The target is bacterial SsrA-binding protein.

Target sequence: MRIFNKRARFEYELTPERVEAGIVLKGVEAKSFRDNRIDLSQSHVRVLDGEVYLINANIPAKGILKYEPTRMRKLLLHRNEILALVTKTKQKNLQIVPTMMYNKHRRIKLELTLGKSKRKFEKKDSIKQKDVERDLALELKTRG

Starting minibinder sequence: DPYEEEQEEAFLERIRAFIRRYLASGKRLPVSELLDLFYLNDPGGGFYISEEDFEEILEEVRQ

The two are predicted to dock like this:
Amino acid sequence: MRIFNKRARFEYELTPERVEAGIVLKGVEAKSFRDNRIDLSQSHVRVLDGEVYLINANIPAKGILKYEPTRMRKLLLHRNEILALVTKTKQKNLQIVPTMMYNKHRRIKLELTLGKSKRKFEKKDSIKQKDVERDLALELKTRG
Amino acid sequence: DPYEEEQEEAFLERIRAFIRRYLASGKRLPVSELLDLFYLNDPGGGFYISEEDFEEILEEVRQ
Repeated sequence: MRIFNKRARFEYELTPERVEAGIVLKGVEAKSFRDNRIDLSQSHVRVLDGEVYLINANIPAKGILKYEPTRMRKLLLHRNEILALVTKTKQKNLQIVPTMMYNKHRRIKLELTLGKSKRKFEKKDSIKQKDVERDLALELKTRG
Repeated sequence: DPYEEEQEEAFLERIRAFIRRYLASGKRLPVSELLDLFYLNDPGGGFYISEEDFEEILEEVRQ
């Protein structure tokens, strides 16, 4: 099972570096992964107090009261991996980009890479690109 | 990674414990509904199980 971040290549110029992280999910969220019901397209990765988090990934779940489908989720990385990511992002002015969630057997993993935002596009062109991506997503949904 | 192996085994033991409680209850549920109940009750982690693998464990515990 592989769930891609469909917008990663359109939002960032990605480097070839890849880091595999574990992810802390609730039981019902692991079910949503199995059911291919995770949306990574609006997600980000942040480092907070020495830990790495997946932010704003949409993981729908049923049967839990007061559930936030875009809640923060802690990523599991070795300390030397976290330090390397922080150093490279600061030195190279890069962001940590979640590209894919996948399984190795029963273990759920998130692929991280480094990328540079395409902010150099004009704000007007950037708004148009988002509209085009929305229209393409709607078109793919209706054809699929 | 020995720590991931330990955590995966702990996950499987939670599944077996859940199945033992189910079998002791005397209830009869479709495997898919039973697996949904497991997910609803499991605290979570970095693991999941397919319905096929879950059914294999269910049969192992029954023996």

All structures and binding changes described here are computed predictions, not laboratory measurements.

## Trial 1: Gly46Trp

Q: In the binder's loop, Gly46 forms a backbone hydrogen bond with target Ile108. Is Gly46Trp likely to hurt the interaction?

A: Yes, predicted binding is weaker, so the starting sequence remains the working design. Trp46 keeps the bond and rests against target Leu76, but binder Tyr39 loses its backbone bond to target Val28. The bulky ring may shift how the binder sits.

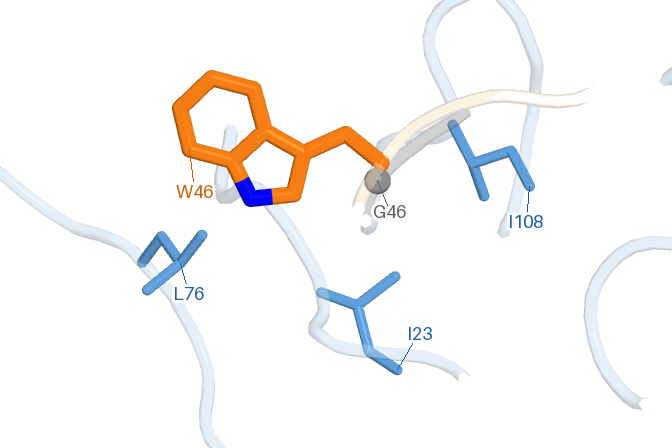
Gly46Trp near target Ile23, Leu76 and Ile108, with the old side chain gray, the new one orange and target residues blue. In every panel, a dashed line is a polar contact in that particular model; a bond that most other predictions lack is treated as absent in the text.

## Trial 2: Glu5Asp

Q: Glu5, in the binder's first helix, only grazes target Arg107. Does Glu5Asp impair binding?

A: No, it improves predicted binding and joins the working design. Asp5 forms a salt bridge with Arg107, probably because the shorter side chain places the same negative charge more suitably.

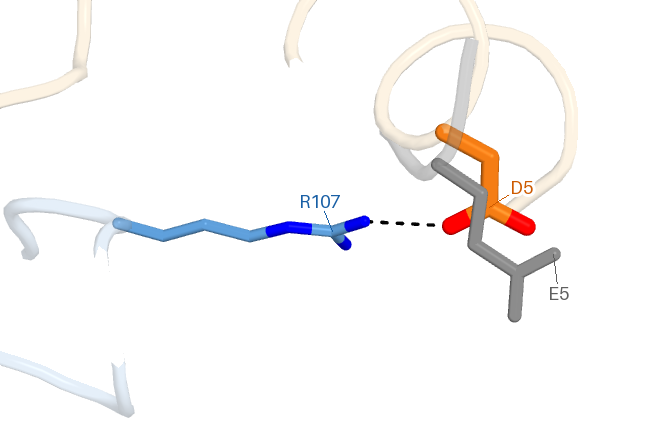
Glu5Asp beside target Arg107.

## Trial 3: Gln7Met/Tyr48Ile/Val61Leu

Q: Binder loop residue Tyr48 lies against target Phe33, Arg34, Asn103, Arg106 and Ile108, hydrogen bonding to Asn103 and the Arg106 backbone. The binder's helical Gln7 and Val61 make no lasting target contact. Does Gln7Met/Tyr48Ile/Val61Leu weaken or strengthen the grip?

A: It strengthens the modelled grip, and all three mutations are kept. Ile48 trades target Arg34 for Ala30 and loses the Asn103 hydrogen bond, retaining the other contacts. Binder Asp42 gains a backbone bond to target Gly27, while Met7 and Leu61 stay off the interface. A compact hydrophobic side chain may suit position 48, but no single mutation can be credited.

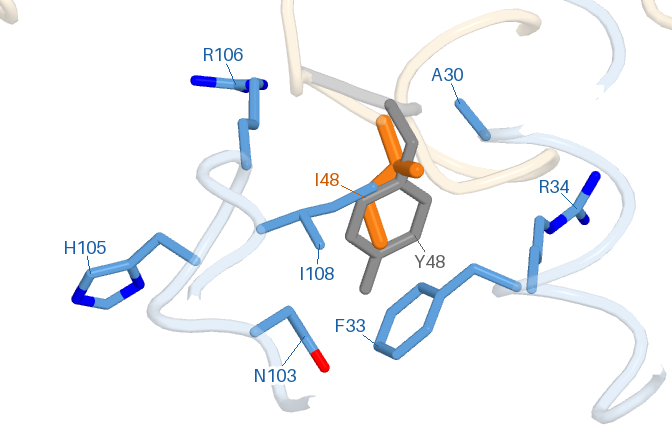
Tyr48Ile among target Ala30, Phe33, Arg34, Asn103, Arg106 and Ile108.

## Trial 4: Phe47Asp

Q: Phe47, in the binder's loop, leans on target Arg107. How does Phe47Asp compare with the working design in affinity?

A: It falls far short in predicted affinity and is dropped. Asp47 makes a salt bridge with Arg107, but binder Glu4 and Asp5 lose theirs to that arginine. New contacts from binder Met7, Phe11 and Gly45 do not compensate. The added acid may compete for a charge that is already well paired.

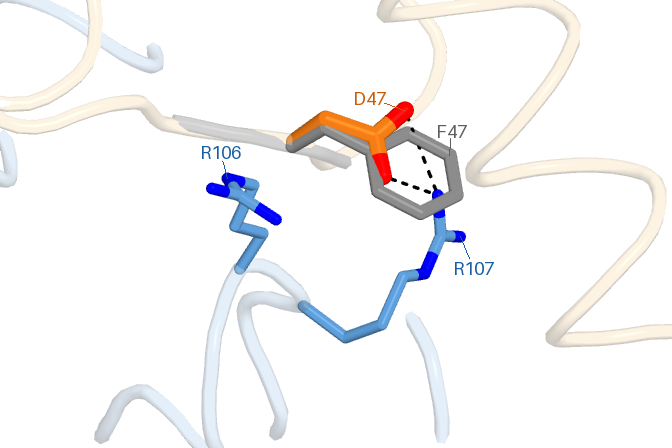
Phe47Asp beside target Arg106 and Arg107.

## Trial 5: Asp42Trp

Q: Binder loop residue Asp42 shares a backbone hydrogen bond with target Gly27. Is Asp42Trp likely to hurt the interaction?

A: No, it is predicted to help, and it enters the working design. Trp42 keeps the bond and also lies against Gly27. Binder Tyr39 gains target Ala30, binder Ile48 moves from Ala30 to target Arg34, and binder Leu40 leaves target Val28. Glycine leaves its backbone exposed, plausibly offering a surface for the broad ring to cover.

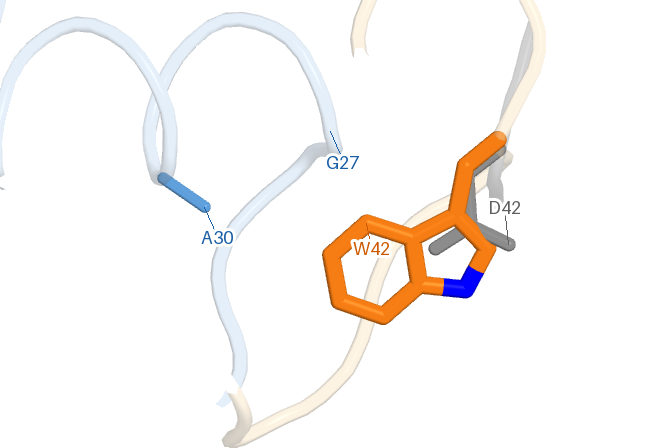
Asp42Trp near target Gly27 and Ala30.

## Trial 6: Leu40Ile

Q: Leu40, in the binder's second helix, touches target Gly63. Does Leu40Ile impair binding?

A: No, predicted binding is about the same, and the working design keeps leucine. Ile40 loses Gly63 and only brushes target Val28, which suggests that the Gly63 contact contributes little.

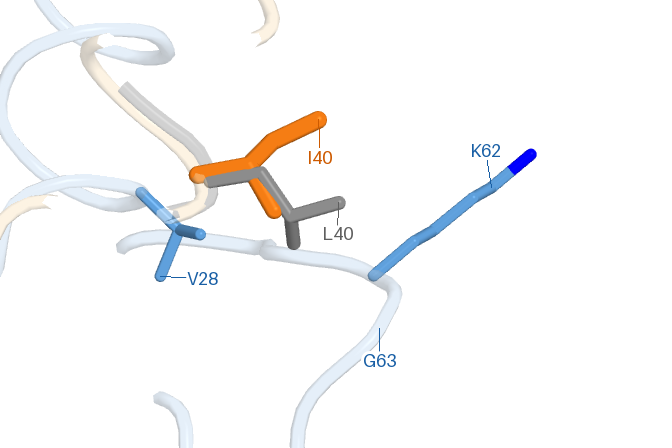
Leu40Ile near target Val28, Lys62 and Gly63.

## Trial 7: Glu8Tyr

Q: Glu8, in the binder's first helix, forms salt bridges with target Arg106 and Arg107. Does Glu8Tyr weaken or strengthen the grip?

A: It greatly weakens the predicted grip and is set aside. Tyr8 rests on Arg106 but makes neither bridge. Binder Asp5 switches from Arg107 to Arg106, binder Glu4 loses target Lys109, and binder Leu12 loses Arg106. Despite added packing elsewhere, removing this charge seems to unsettle the surrounding network.

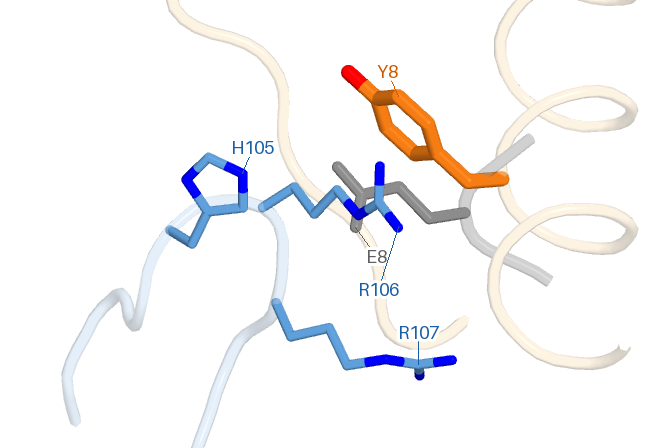
Glu8Tyr beside target His105, Arg106 and Arg107.

## Trial 8: Trp42Asn

Q: Binder Trp42 covers target Gly27 and bonds to its backbone. How does the affinity of Trp42Asn compare with that of the working design?

A: It is computed to be far lower, so tryptophan stays. Asn42 hardly reaches Gly27, and binder Tyr39 loses target Ala30. Both small polar residues seen here, aspartate and asparagine, fare worse than tryptophan, pointing to the value of a large packing surface.

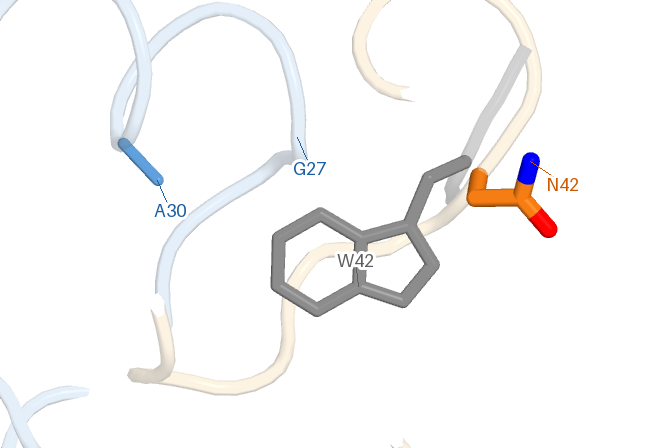
Trp42Asn near target Gly27 and Ala30.

## Trial 9: Leu40Trp/Pro43Glu/Ile49Gln

Q: Binder Leu40 contacts target Gly63. In the binder's loop, Pro43 has a backbone bond to target Gly27, and Ile49 skims target Arg34. Is Leu40Trp/Pro43Glu/Ile49Gln likely to hurt the interaction?

A: Yes, it is predicted to hurt badly, and none of the mutations is kept. The binder cannot be placed reliably on the target, so contacts cannot explain the loss or single out a cause.

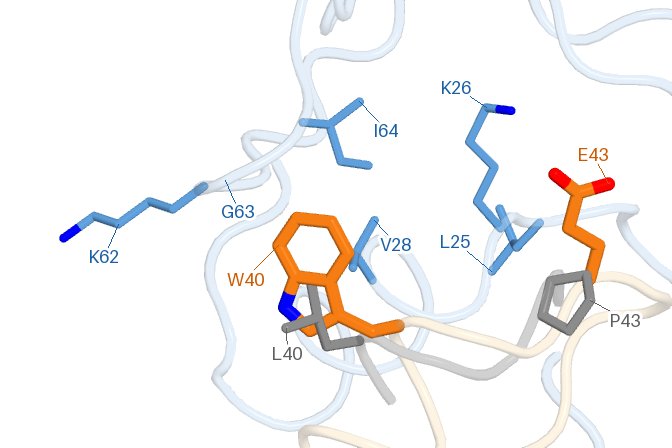
Leu40Trp and Pro43Glu with target Leu25, Lys26, Val28, Lys62, Gly63 and Ile64.

## Trial 10: Pro43Val

Q: Binder Pro43 meets target Gly27 backbone to backbone. Does Pro43Val alone impair binding?

A: Yes, predicted binding is severely impaired, and proline stays. Val43 makes no stable target contact, although binder Glu8, Leu40 and Ile48 gain some packing. Proline restricts backbone rotation and may hold the loop in a shape that meets Gly27.

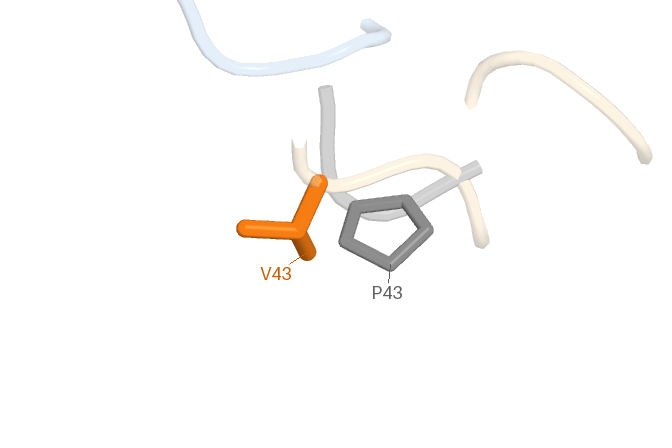
Pro43Val, with no target residue close enough to be drawn.

## Trial 11: Asp53Ser

Q: Asp53, in the binder's third helix, forms a salt bridge with target Arg106. Does Asp53Ser weaken or strengthen the grip?

A: Neither: the modelled grip is essentially unchanged, and the working design keeps aspartate. Ser53 makes only glancing contact with Arg106. The bridge appears dispensable, perhaps because binder Glu8 already pairs with that arginine.

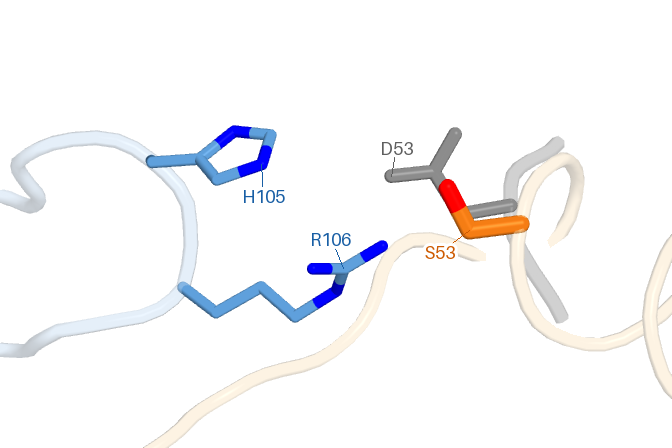
Asp53Ser near target His105 and Arg106.

## Trial 12: Gly45Arg

Q: Binder loop residue Gly45 makes a backbone hydrogen bond with target Leu25. How does Gly45Arg measure up to the working design?

A: Its predicted affinity is much lower, so glycine stays. The bond survives, and binder Ile48 shifts from target Arg34 to Ala30, which hardly explains so large a loss. The loop may need glycine's flexibility, or a positive charge may be unwelcome near this basic surface.

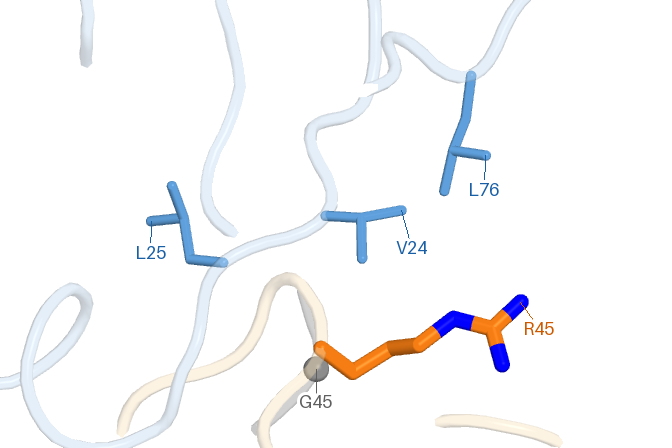
Gly45Arg near target Val24, Leu25 and Leu76.

## Trial 13: Glu8Lys

Q: Binder Glu8 pairs with the positive charges of target Arg106 and Arg107. Is Glu8Lys likely to hurt the interaction?

A: Yes, a large loss is predicted, and the mutation is discarded. No dependable bound arrangement emerges. Repulsion between lysine and the arginines is plausible, and together with Glu8Tyr this suggests that the position needs its negative charge.

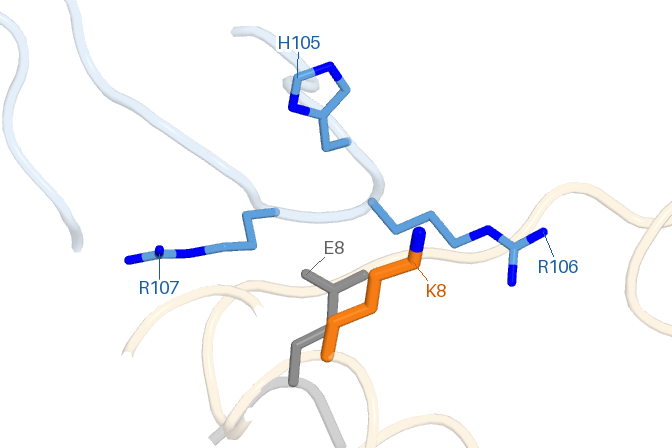
Glu8Lys with target His105, Arg106 and Arg107.

## Trial 14: Glu4Lys

Q: Glu4, in the binder's first helix, lies along target Arg107 and forms salt bridges with it and target Lys109. Does Glu4Lys impair binding?

A: Yes, predicted binding is impaired, so glutamate stays. Lys4 has a backbone hydrogen bond with Arg107 but neither salt bridge, which probably accounts for the loss. Reversing the charge costs less here than at binder position 8.

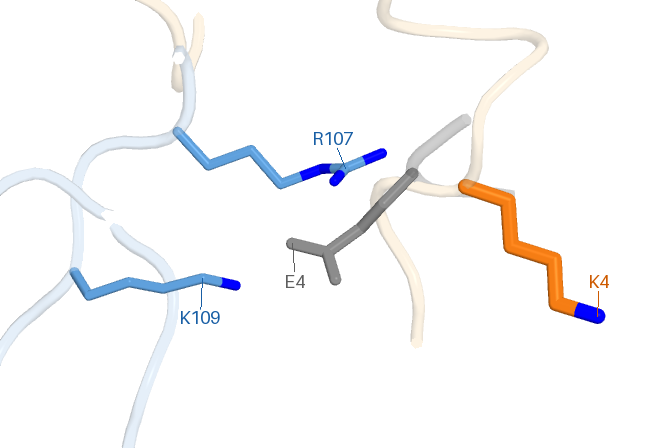
Glu4Lys beside target Arg107 and Lys109.

## Trial 15: Glu4Asp/Asp36Trp/Ile48Tyr

Q: Binder Glu4 bridges target Arg107 and Lys109. Asp36, in the binder's second helix, touches target Lys31 and pairs with target Arg34, while binder Ile48 occupies the patch around target Phe33 and Ile108. Does Glu4Asp/Asp36Trp/Ile48Tyr weaken or strengthen the grip?

A: It weakens the computed grip sharply and is not carried forward. Asp4 still touches Arg107 but bridges only Lys109. Trp36 contacts target Val28, Lys31 and Lys62 without the Arg34 bridge, and Tyr48 regains its hydrogen bond to target Asn103. The lost charge pairs may outweigh these gains, though the mutations' effects cannot be separated.

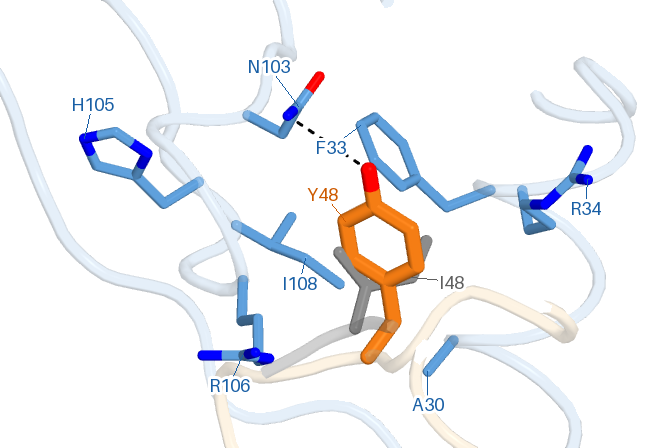
Ile48Tyr among target Phe33, Arg34, Asn103, Arg106 and Ile108.

## Trial 16: Asp5Glu/Tyr39Glu/Ile48Tyr

Q: Binder Asp5 pairs with target Arg107. Tyr39, in the binder's second helix, covers target Gly27, Ala30 and Lys31, and binder Ile48 sits by target Phe33 and Ile108. How does Asp5Glu/Tyr39Glu/Ile48Tyr compare with the working design?

A: It falls short in predicted affinity and is dropped. Glu5 scarcely reaches Arg107. Glu39 keeps Lys31 but exchanges its other packing for a backbone bond to target Val28 and a salt bridge with target Arg34. Tyr48 makes the same contacts as isoleucine. Undoing the helpful Glu5Asp probably contributes, but each mutation's share is unknown.

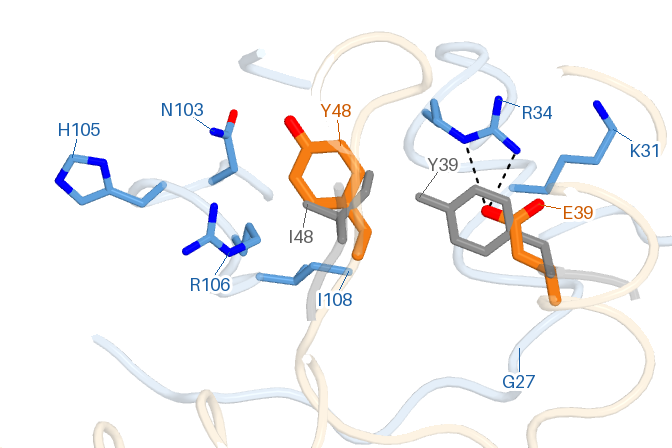
Ile48Tyr and Tyr39Glu with target Gly27, Lys31, Arg34, Asn103, Arg106 and Ile108.

## The final design

The best design is the working design from trial 5, carrying Glu5Asp/Gln7Met/Asp42Trp/Tyr48Ile/Val61Leu. It is predicted to bind far better than the start, with a confidently modelled interface.

Final sequence: DPYEDEMEEAFLERIRAFIRRYLASGKRLPVSELLDLFYLNWPGGGFIISEEDFEEILEELRQ

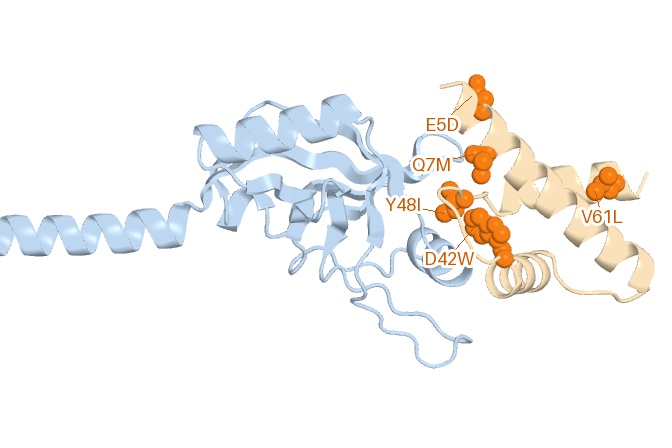
The final complex, with the target pale blue, the binder pale orange and side chains that differ from the start as orange spheres.

## What this target wants

The predictions favor acidic residues on the binder's first helix, facing target Arg106, Arg107 and Lys109. Binder Glu8 appears especially important, Glu4 supports it, and aspartate suits position 5 better than glutamate.

In the binder's loop, they favor tryptophan at 42 against target Gly27, proline at 43, and glycines at 45 and 46, whose backbones bond to target Leu25 and Ile108. Phenylalanine is preferred to aspartate at 47. Binder Ile48 by target Phe33, and binder Asp36 and Tyr39 along the target helix, belong to the favored interface, though they are only tested in combinations. Binder positions 40 and 53 tolerate isoleucine and serine, respectively.

The predictions argue against removing or reversing the charges at binder positions 4 and 8, putting bulky residues in place of the loop glycines, replacing Pro43 or shrinking Trp42. They also caution against adding a salt bridge where it may displace existing ones.